The target was a DUF1805 domain-containing protein from Archaea, possibly a single domain of it, and the binder was a nanobody.

Target sequence: MIQIQKIENSTGIRIEMQNAPLLLLIAEKGFIACGYLNIEIAEKIGDCACAVSGVKTFEDVLNAKIDVMTSRAKELGIVEGMPCSEALKLMG

Starting nanobody, numbered sequentially rather than by an antibody scheme: EVQLVESGGGLVQAGGSLRLSCVASGIIFLSKNVAWYRQPPGNERDWVATIAGDRTFYADSVKGRFTVSRDNAKNTLYLQMNSLEPEDTATYYCWDQGRKIWGQGTLVTVSS

In silico complex, binder last:
Amino acid sequence: MIQIQKIENSTGIRIEMQNAPLLLLIAEKGFIACGYLNIEIAEKIGDCACAVSGVKTFEDVLNAKIDVMTSRAKELGIVEGMPCSEALKLMG
Amino acid sequence: EVQLVESGGGLVQAGGSLRLSCVASGIIFLSKNVAWYRQPPGNERDWVATIAGDRTFYADSVKGRFTVSRDNAKNTLYLQMNSLEPEDTATYYCWDQGRKIWGQGTLVTVSS
Repeated sequence: MIQIQKIENSTGIRIEMQNAPLLLLIAEKGFIACGYLNIEIAEKIGDCACAVSGVKTFEDVLNAKIDVMTSRAKELGIVEGMPCSEALKLMG
Repeated sequence: EVQLVESGGGLVQAGGSLRLSCVASGIIFLSKNVAWYRQPPGNERDWVATIAGDRTFYADSVKGRFTVSRDNAKNTLYLQMNSLEPEDTATYYCWDQGRKIWGQGTLVTVSS
């Protein structure tokens, strides 16, 4: 099953995988992903990307704190432990 | 070796103000992205405010009451805290994102 819905200033995508959902919140200047994201690859590509862990719903993502991020995300002022809801405001 | 040292914490009445400082020891400048966090008693460390180059960002809970600033000549990060509430009681930490180091913290207690 795939869910697509607007989440604040982002497009939320939730895809049921085998054992956990793939979660993305895609905003104008960047995106937040669950632990399926390889942050090192996102860094090499030059994405503005942040990752969180332990999330199963869009609400879980919004309440989660940023674990890791690319250098482009740092340029927006995003720091470790920032709530994703706050990070989305900076991406938007 | 670089250490971050917070100061300026203490006991203050609700509605009062405090100014926190965070200075990097040694000959090393603070990184471009530096931030304040706070850890209320018995709780997790929460993000408060960031200064990233010339830009500042604030958690909703402190917007309009707190101001983050830096003085590069003094190698110091500041947090001006106005209109303090008991819910602001916490140990405040500075974070240097580029160096991935924390300060040791300074306690702020806001009494009603």

The site comprised the target's loop from Gly77 to Pro83, neighbouring Lys65, and the helical residues Lys74, Glu75, Leu76, Glu86, Lys89 and Leu90. All structures and binding effects here were predicted from modelled interfaces, not measured.

The first round tried Thr50Glu in the binder's CDR2, where threonine grazed the target's Gly77 and Val79. The mutant was predicted to fall far short of the starting design. It had no reliable pose, probably because a long, charged side chain suited this nonpolar spot poorly.

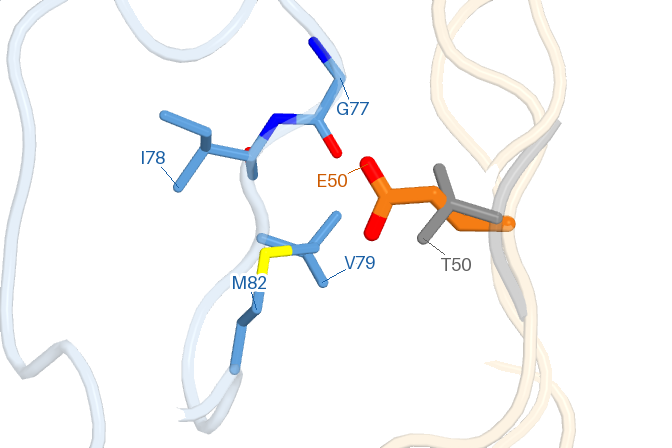
Thr50Glu laid onto the earlier pose near target Gly77 and Val79, with the old side chain gray, the new one orange and target residues blue. Here and below, any dashes link polar atoms that lie close in one sampled model; only those that persist from model to model count as bonds in the text.

Round two tried Gln97Trp in CDR3. The glutamine lay against the target's Lys74 and Val79 and hydrogen-bonded to Glu80 and the Ile78 backbone. Predicted binding was much weaker. No convincing pose emerged, and the bulky indole presumably could not reproduce the amide's bonds.

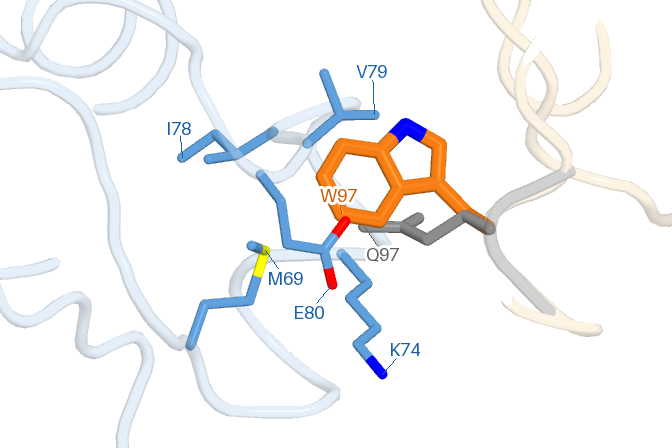
Gln97Trp laid onto the earlier pose near target Lys74, Ile78 and Glu80.

Round three made Phe57Trp in CDR2, enlarging a ring that rested on the target's Leu76, Gly77 and Leu90. In the model, this looked like a big step backward. The binder had no dependable placement, suggesting limited room on this patch.

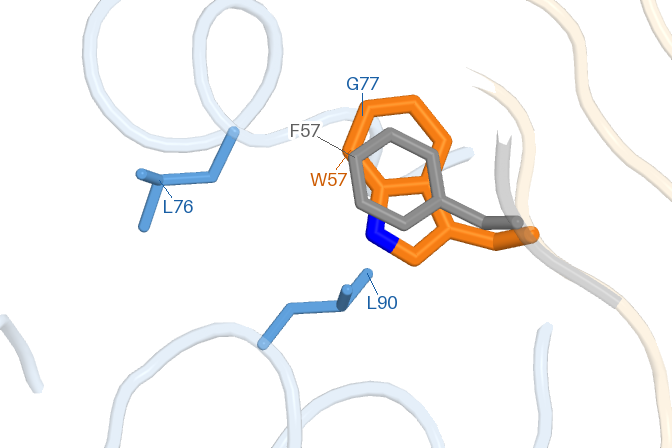
Phe57Trp near target Leu76, Gly77 and Leu90.

Round four combined Phe57Pro with Gln97Trp, replacing both the ring on target Leu90 and the amide bonded to Ile78. The computed verdict was strongly detrimental. The pose was again uncertain, and since Trp97 had been harmful alone, proline's part was unclear.

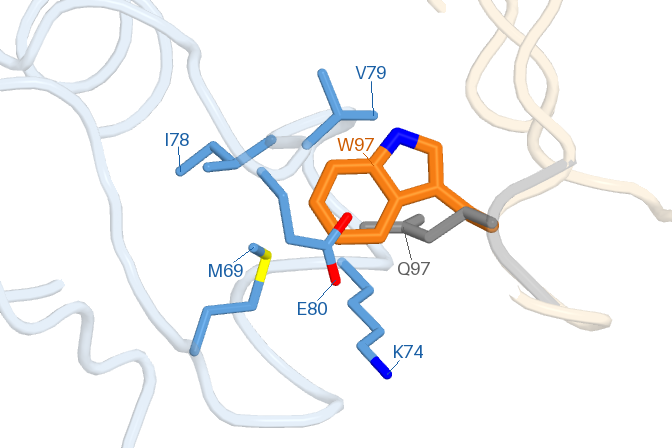
Gln97Trp laid onto the earlier pose near target Lys74, Ile78 and Val79.

Round five tried Thr50Ser, removing a methyl group from the residue that skimmed target Gly77 and Val79. It was predicted to outperform the starting design and became the best design so far. Ser50 lightly touched Val79 and Met82, and the pose shifted. The binder's Asn33 gained contact with Gly77 and a hydrogen bond to the Glu75 backbone, and its Trp47 reached Gly81. Meanwhile, its Glu44 and Arg45 let go of Lys65, and Phe57 left Gly77. The smaller side chain may have let the target's loop settle more comfortably.

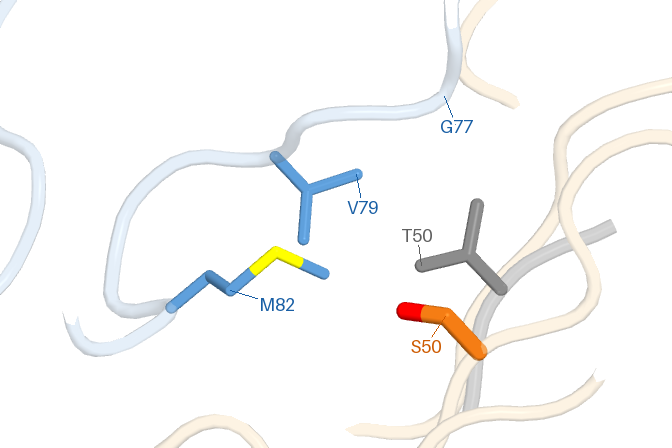
Thr50Ser near target Gly77, Val79 and Met82.

Round six paired Ser50Ile with Arg55Glu in CDR2. The serine had brushed target Val79 and Met82, while the arginine hydrogen-bonded to the Lys89 backbone. The pair was expected to bind far worse than the best design so far. No trustworthy pose was found. Crowding at position 50, the lost hydrogen bond, or both could have been responsible.

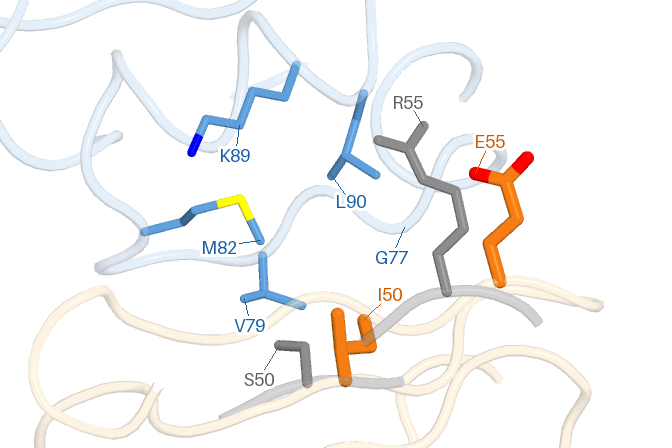
Ser50Ile and Arg55Glu near target Val79, Met82 and Lys89.

Round seven made Gln97Val, where glutamine now contacted target Lys74 and bonded to the Ile78 backbone. The prediction was a large setback. Valine kept the Lys74 contact but could not form the hydrogen bond, so packing alone seemed insufficient.

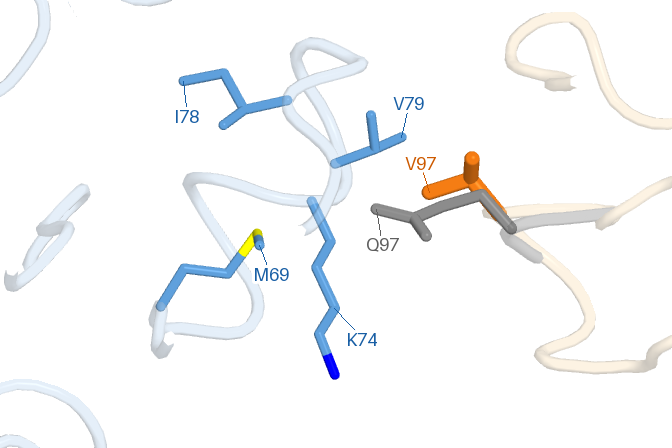
Gln97Val near target Lys74 and Ile78.

Round eight introduced Ser50Lys and Ala52Val, at the serine beside target Val79 and Met82 and a CDR2 alanine touching Leu90. The modelled effect was severely harmful. The binder lacked a credible pose. Both mutations added bulk, and either might have obstructed the fit.

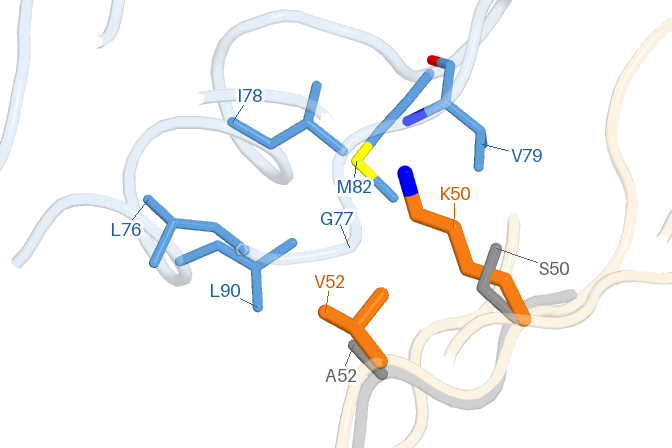
Ser50Lys and Ala52Val laid onto the earlier pose near target Val79, Met82 and Leu90.

Round nine combined Asn33Val in CDR1 with Phe57Leu. The asparagine touched target Gly77 and bonded to the Lys74 and Glu75 backbones, while the phenylalanine lay against Lys89 and Leu90. The variant was predicted to surpass the best design so far, and both mutations were kept. Val33 retained only the Gly77 contact, and Leu57 met Glu86 and Leu90. The binder's Gln97 gained a bond to the Lys74 backbone, perhaps compensating for asparagine's, while Ala52 left Leu90. Compact nonpolar side chains may have fitted better, though neither mutation could be credited alone.

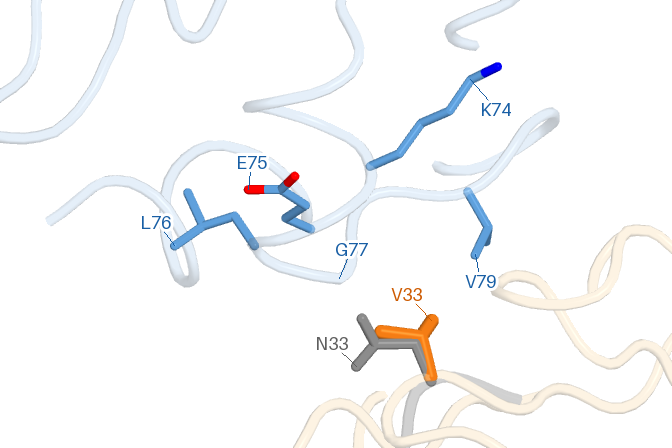
Asn33Val near target Lys74, Glu75 and Gly77.

Round ten tried Tyr58Pro, at a CDR2 residue only marginally in contact with target Glu86. Computed binding was far poorer. Proline still grazed Glu86, and the binder's Asp60 gained a salt bridge to Lys89. However, its Ala52 lost Gly77, Arg55 lost its bond to Lys89, and Lys63 lost its salt bridge to Glu86. Proline's constrained backbone may have displaced these neighbours.

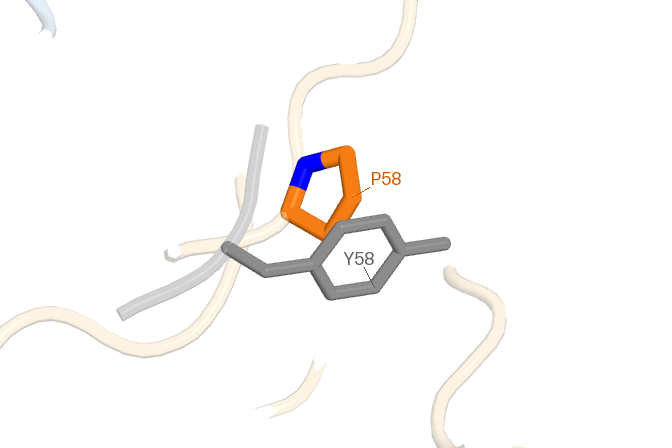
Tyr58Pro, with no target residue close enough to be drawn.

Round eleven paired Leu57Ile with Tyr58Phe. The leucine contacted target Glu86 and Leu90, and the tyrosine skimmed Glu86. This looked like a major loss in the model. Ile57 kept only Leu90, Phe58 still skimmed Glu86, and the binder's Ala52 came off Gly77. Isoleucine's earlier branching or the missing tyrosine hydroxyl could have been the cause.

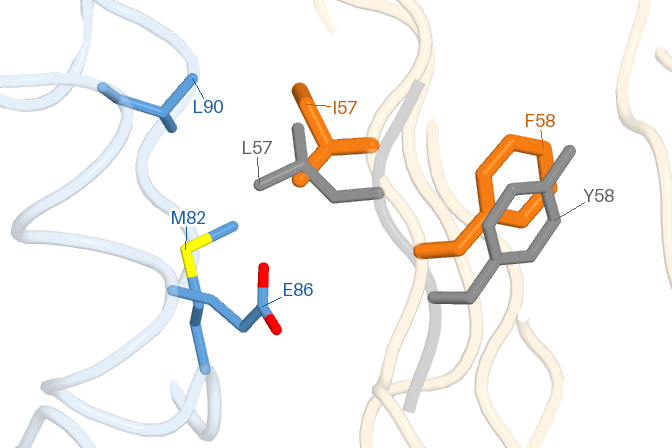
Leu57Ile and Tyr58Phe near target Met82, Glu86 and Leu90.

Round twelve made Ala52Asn, where alanine now sat against target Gly77. The predicted verdict was heavily unfavourable. Asparagine kept that contact and added a hydrogen bond to the Leu76 backbone, but the binder's Arg55 lost its bond to Lys89, and both Leu57 and Lys63 lost Glu86. Accommodating the larger residue apparently cost more than the new bond returned.

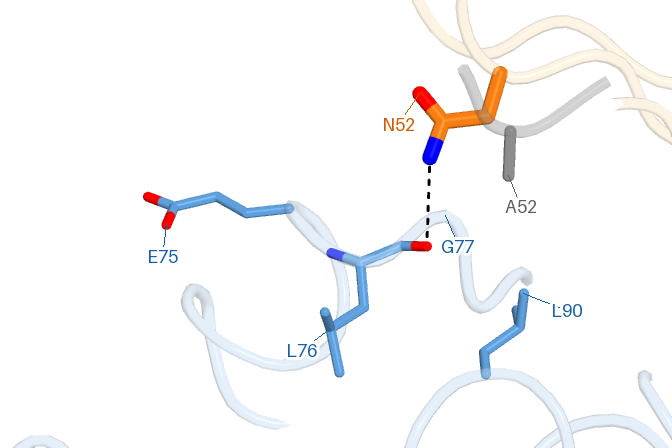
Ala52Asn near target Leu76 and Gly77.

Round thirteen combined Tyr58Phe, at the light contact with target Glu86, and Gln97Leu. The glutamine touched Lys74 and Val79 and bonded to the Lys74 and Ile78 backbones. The variant was predicted to trail the best design so far by a wide margin. Its pose was unresolved. Losing the amide was a plausible cause, although Phe58 may have contributed.

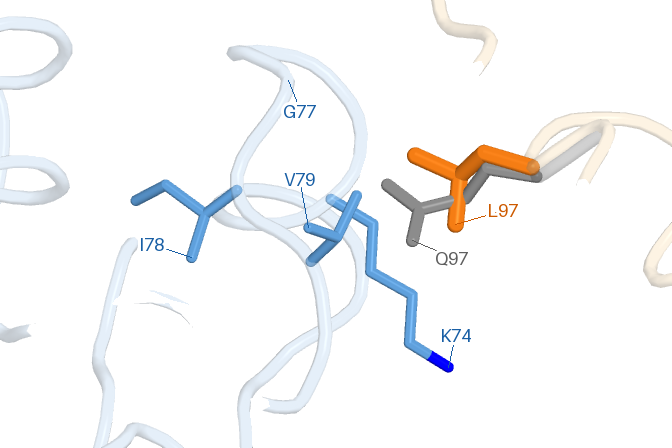
Gln97Leu near target Lys74, Ile78 and Val79.

Round fourteen revisited Gln97Trp, now with glutamine bonded to both of those target backbone sites. Binding was expected to be much worse. Once more there was no reliable pose, consistent with a need for a slender, polar side chain.

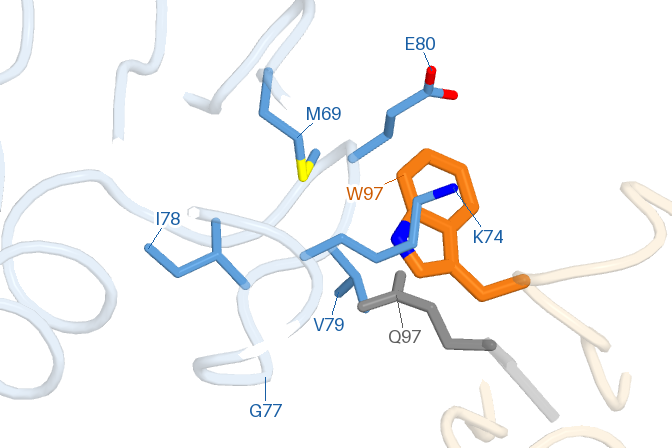
Gln97Trp near target Lys74, Ile78 and Val79.

Round fifteen introduced Ala52Asp and Leu57Val, changing the alanine on target Gly77 and the leucine on Glu86 and Leu90. The model showed a steep decline. Asp52 only brushed Leu76 and Gly77, Val57 lost Leu90, and the binder's Arg55 lost its bond to Lys89. A charge beside the loop and a shorter reach at position 57 could each have hurt.

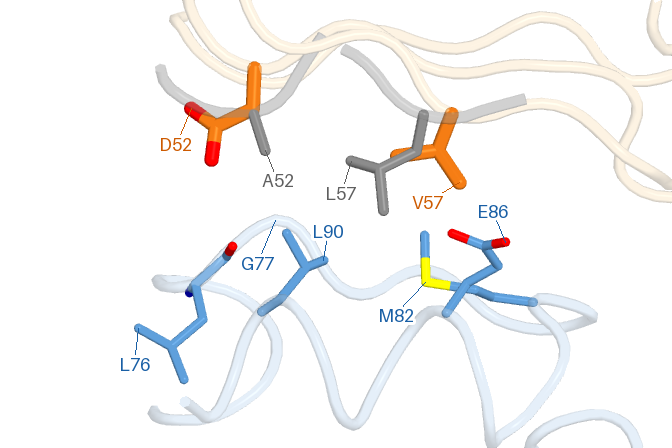
Ala52Asp and Leu57Val near target Gly77, Glu86 and Leu90.

Round sixteen paired Val34Leu, at a CDR1 position with no persistent target contact, and Arg55Ile, replacing the arginine bonded to the target's Lys89 backbone. The computed effect was beneficial, and both mutations were carried forward. Leu34 still made no lasting contact, while Ile55 settled on Leu90. The binder's Leu57 exchanged Glu86 for Met82 and Lys89, Ala52 left Gly77, and Lys100 moved away from the like-charged Lys74. Fuller hydrophobic coverage around Leu90 was a likely reason, but an indirect effect of Leu34 could not be excluded.

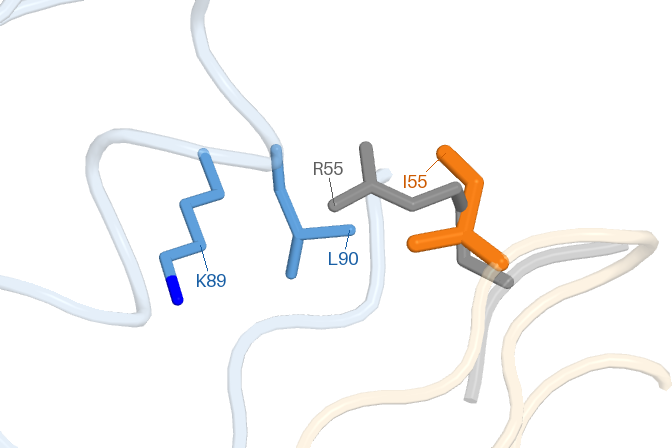
Arg55Ile near target Lys89 and Leu90.

Round seventeen tried Leu57Met, where leucine lay across target Met82, Lys89 and Leu90. It was predicted to underperform the best design so far by a long way. Methionine kept Met82 and Leu90 but lost Lys89, and the binder's Asp60 moved away from the like-charged Glu86. Leucine's shape may have fitted better, though these modest changes did not explain so large a drop.

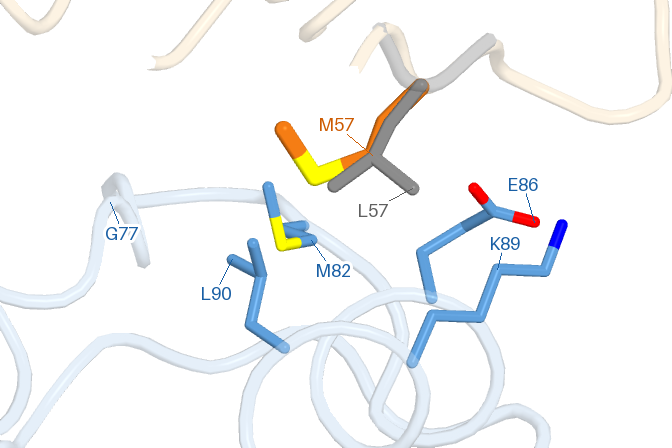
Leu57Met near target Met82, Lys89 and Leu90.

The best design overall came from round sixteen and carried Asn33Val, Val34Leu, Thr50Ser, Arg55Ile and Phe57Leu. It was predicted to bind far better than the start, with a confidently modelled interface.

Final sequence: EVQLVESGGGLVQAGGSLRLSCVASGIIFLSKVLAWYRQPPGNERDWVASIAGDITLYADSVKGRFTVSRDNAKNTLYLQMNSLEPEDTATYYCWDQGRKIWGQGTLVTVSS

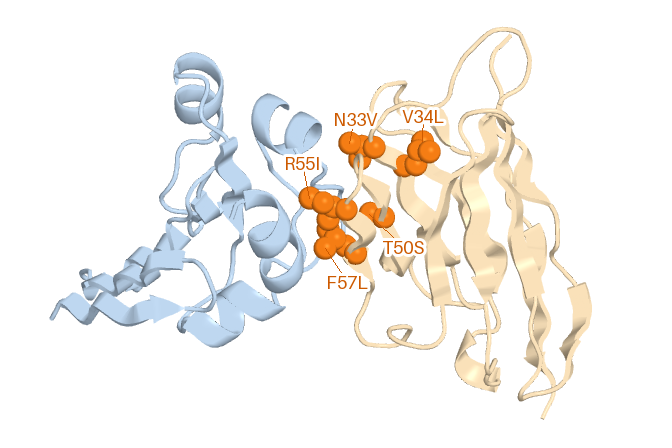
The final complex, with the target pale blue, the binder pale orange and the mutated side chains as orange spheres.

The predictions favoured a binder that fitted closely around the target's loop. Gln97 supplied an amide for the Lys74 and Ile78 backbones, and Val33 and Ala35 covered Gly77 and Val79. In the binder's framework, Trp47 spanned Val79, Gly81, Met82, Pro83 and Glu86, Tyr37 bonded to the Glu80 backbone, and Asp46 and Lys63 formed salt bridges with Lys65 and Glu86, although none of these four was varied. Around the target's Leu90, the preference was for medium-sized aliphatic side chains, Ile55 and specifically Leu57.

The predictions also favoured keeping the binder's Ser50 and Ala52 small and retaining Tyr58. They argued against bulk or charge at positions 50 and 52, hydrophobic replacements for Gln97, tryptophan or methionine at 57, and proline at 58.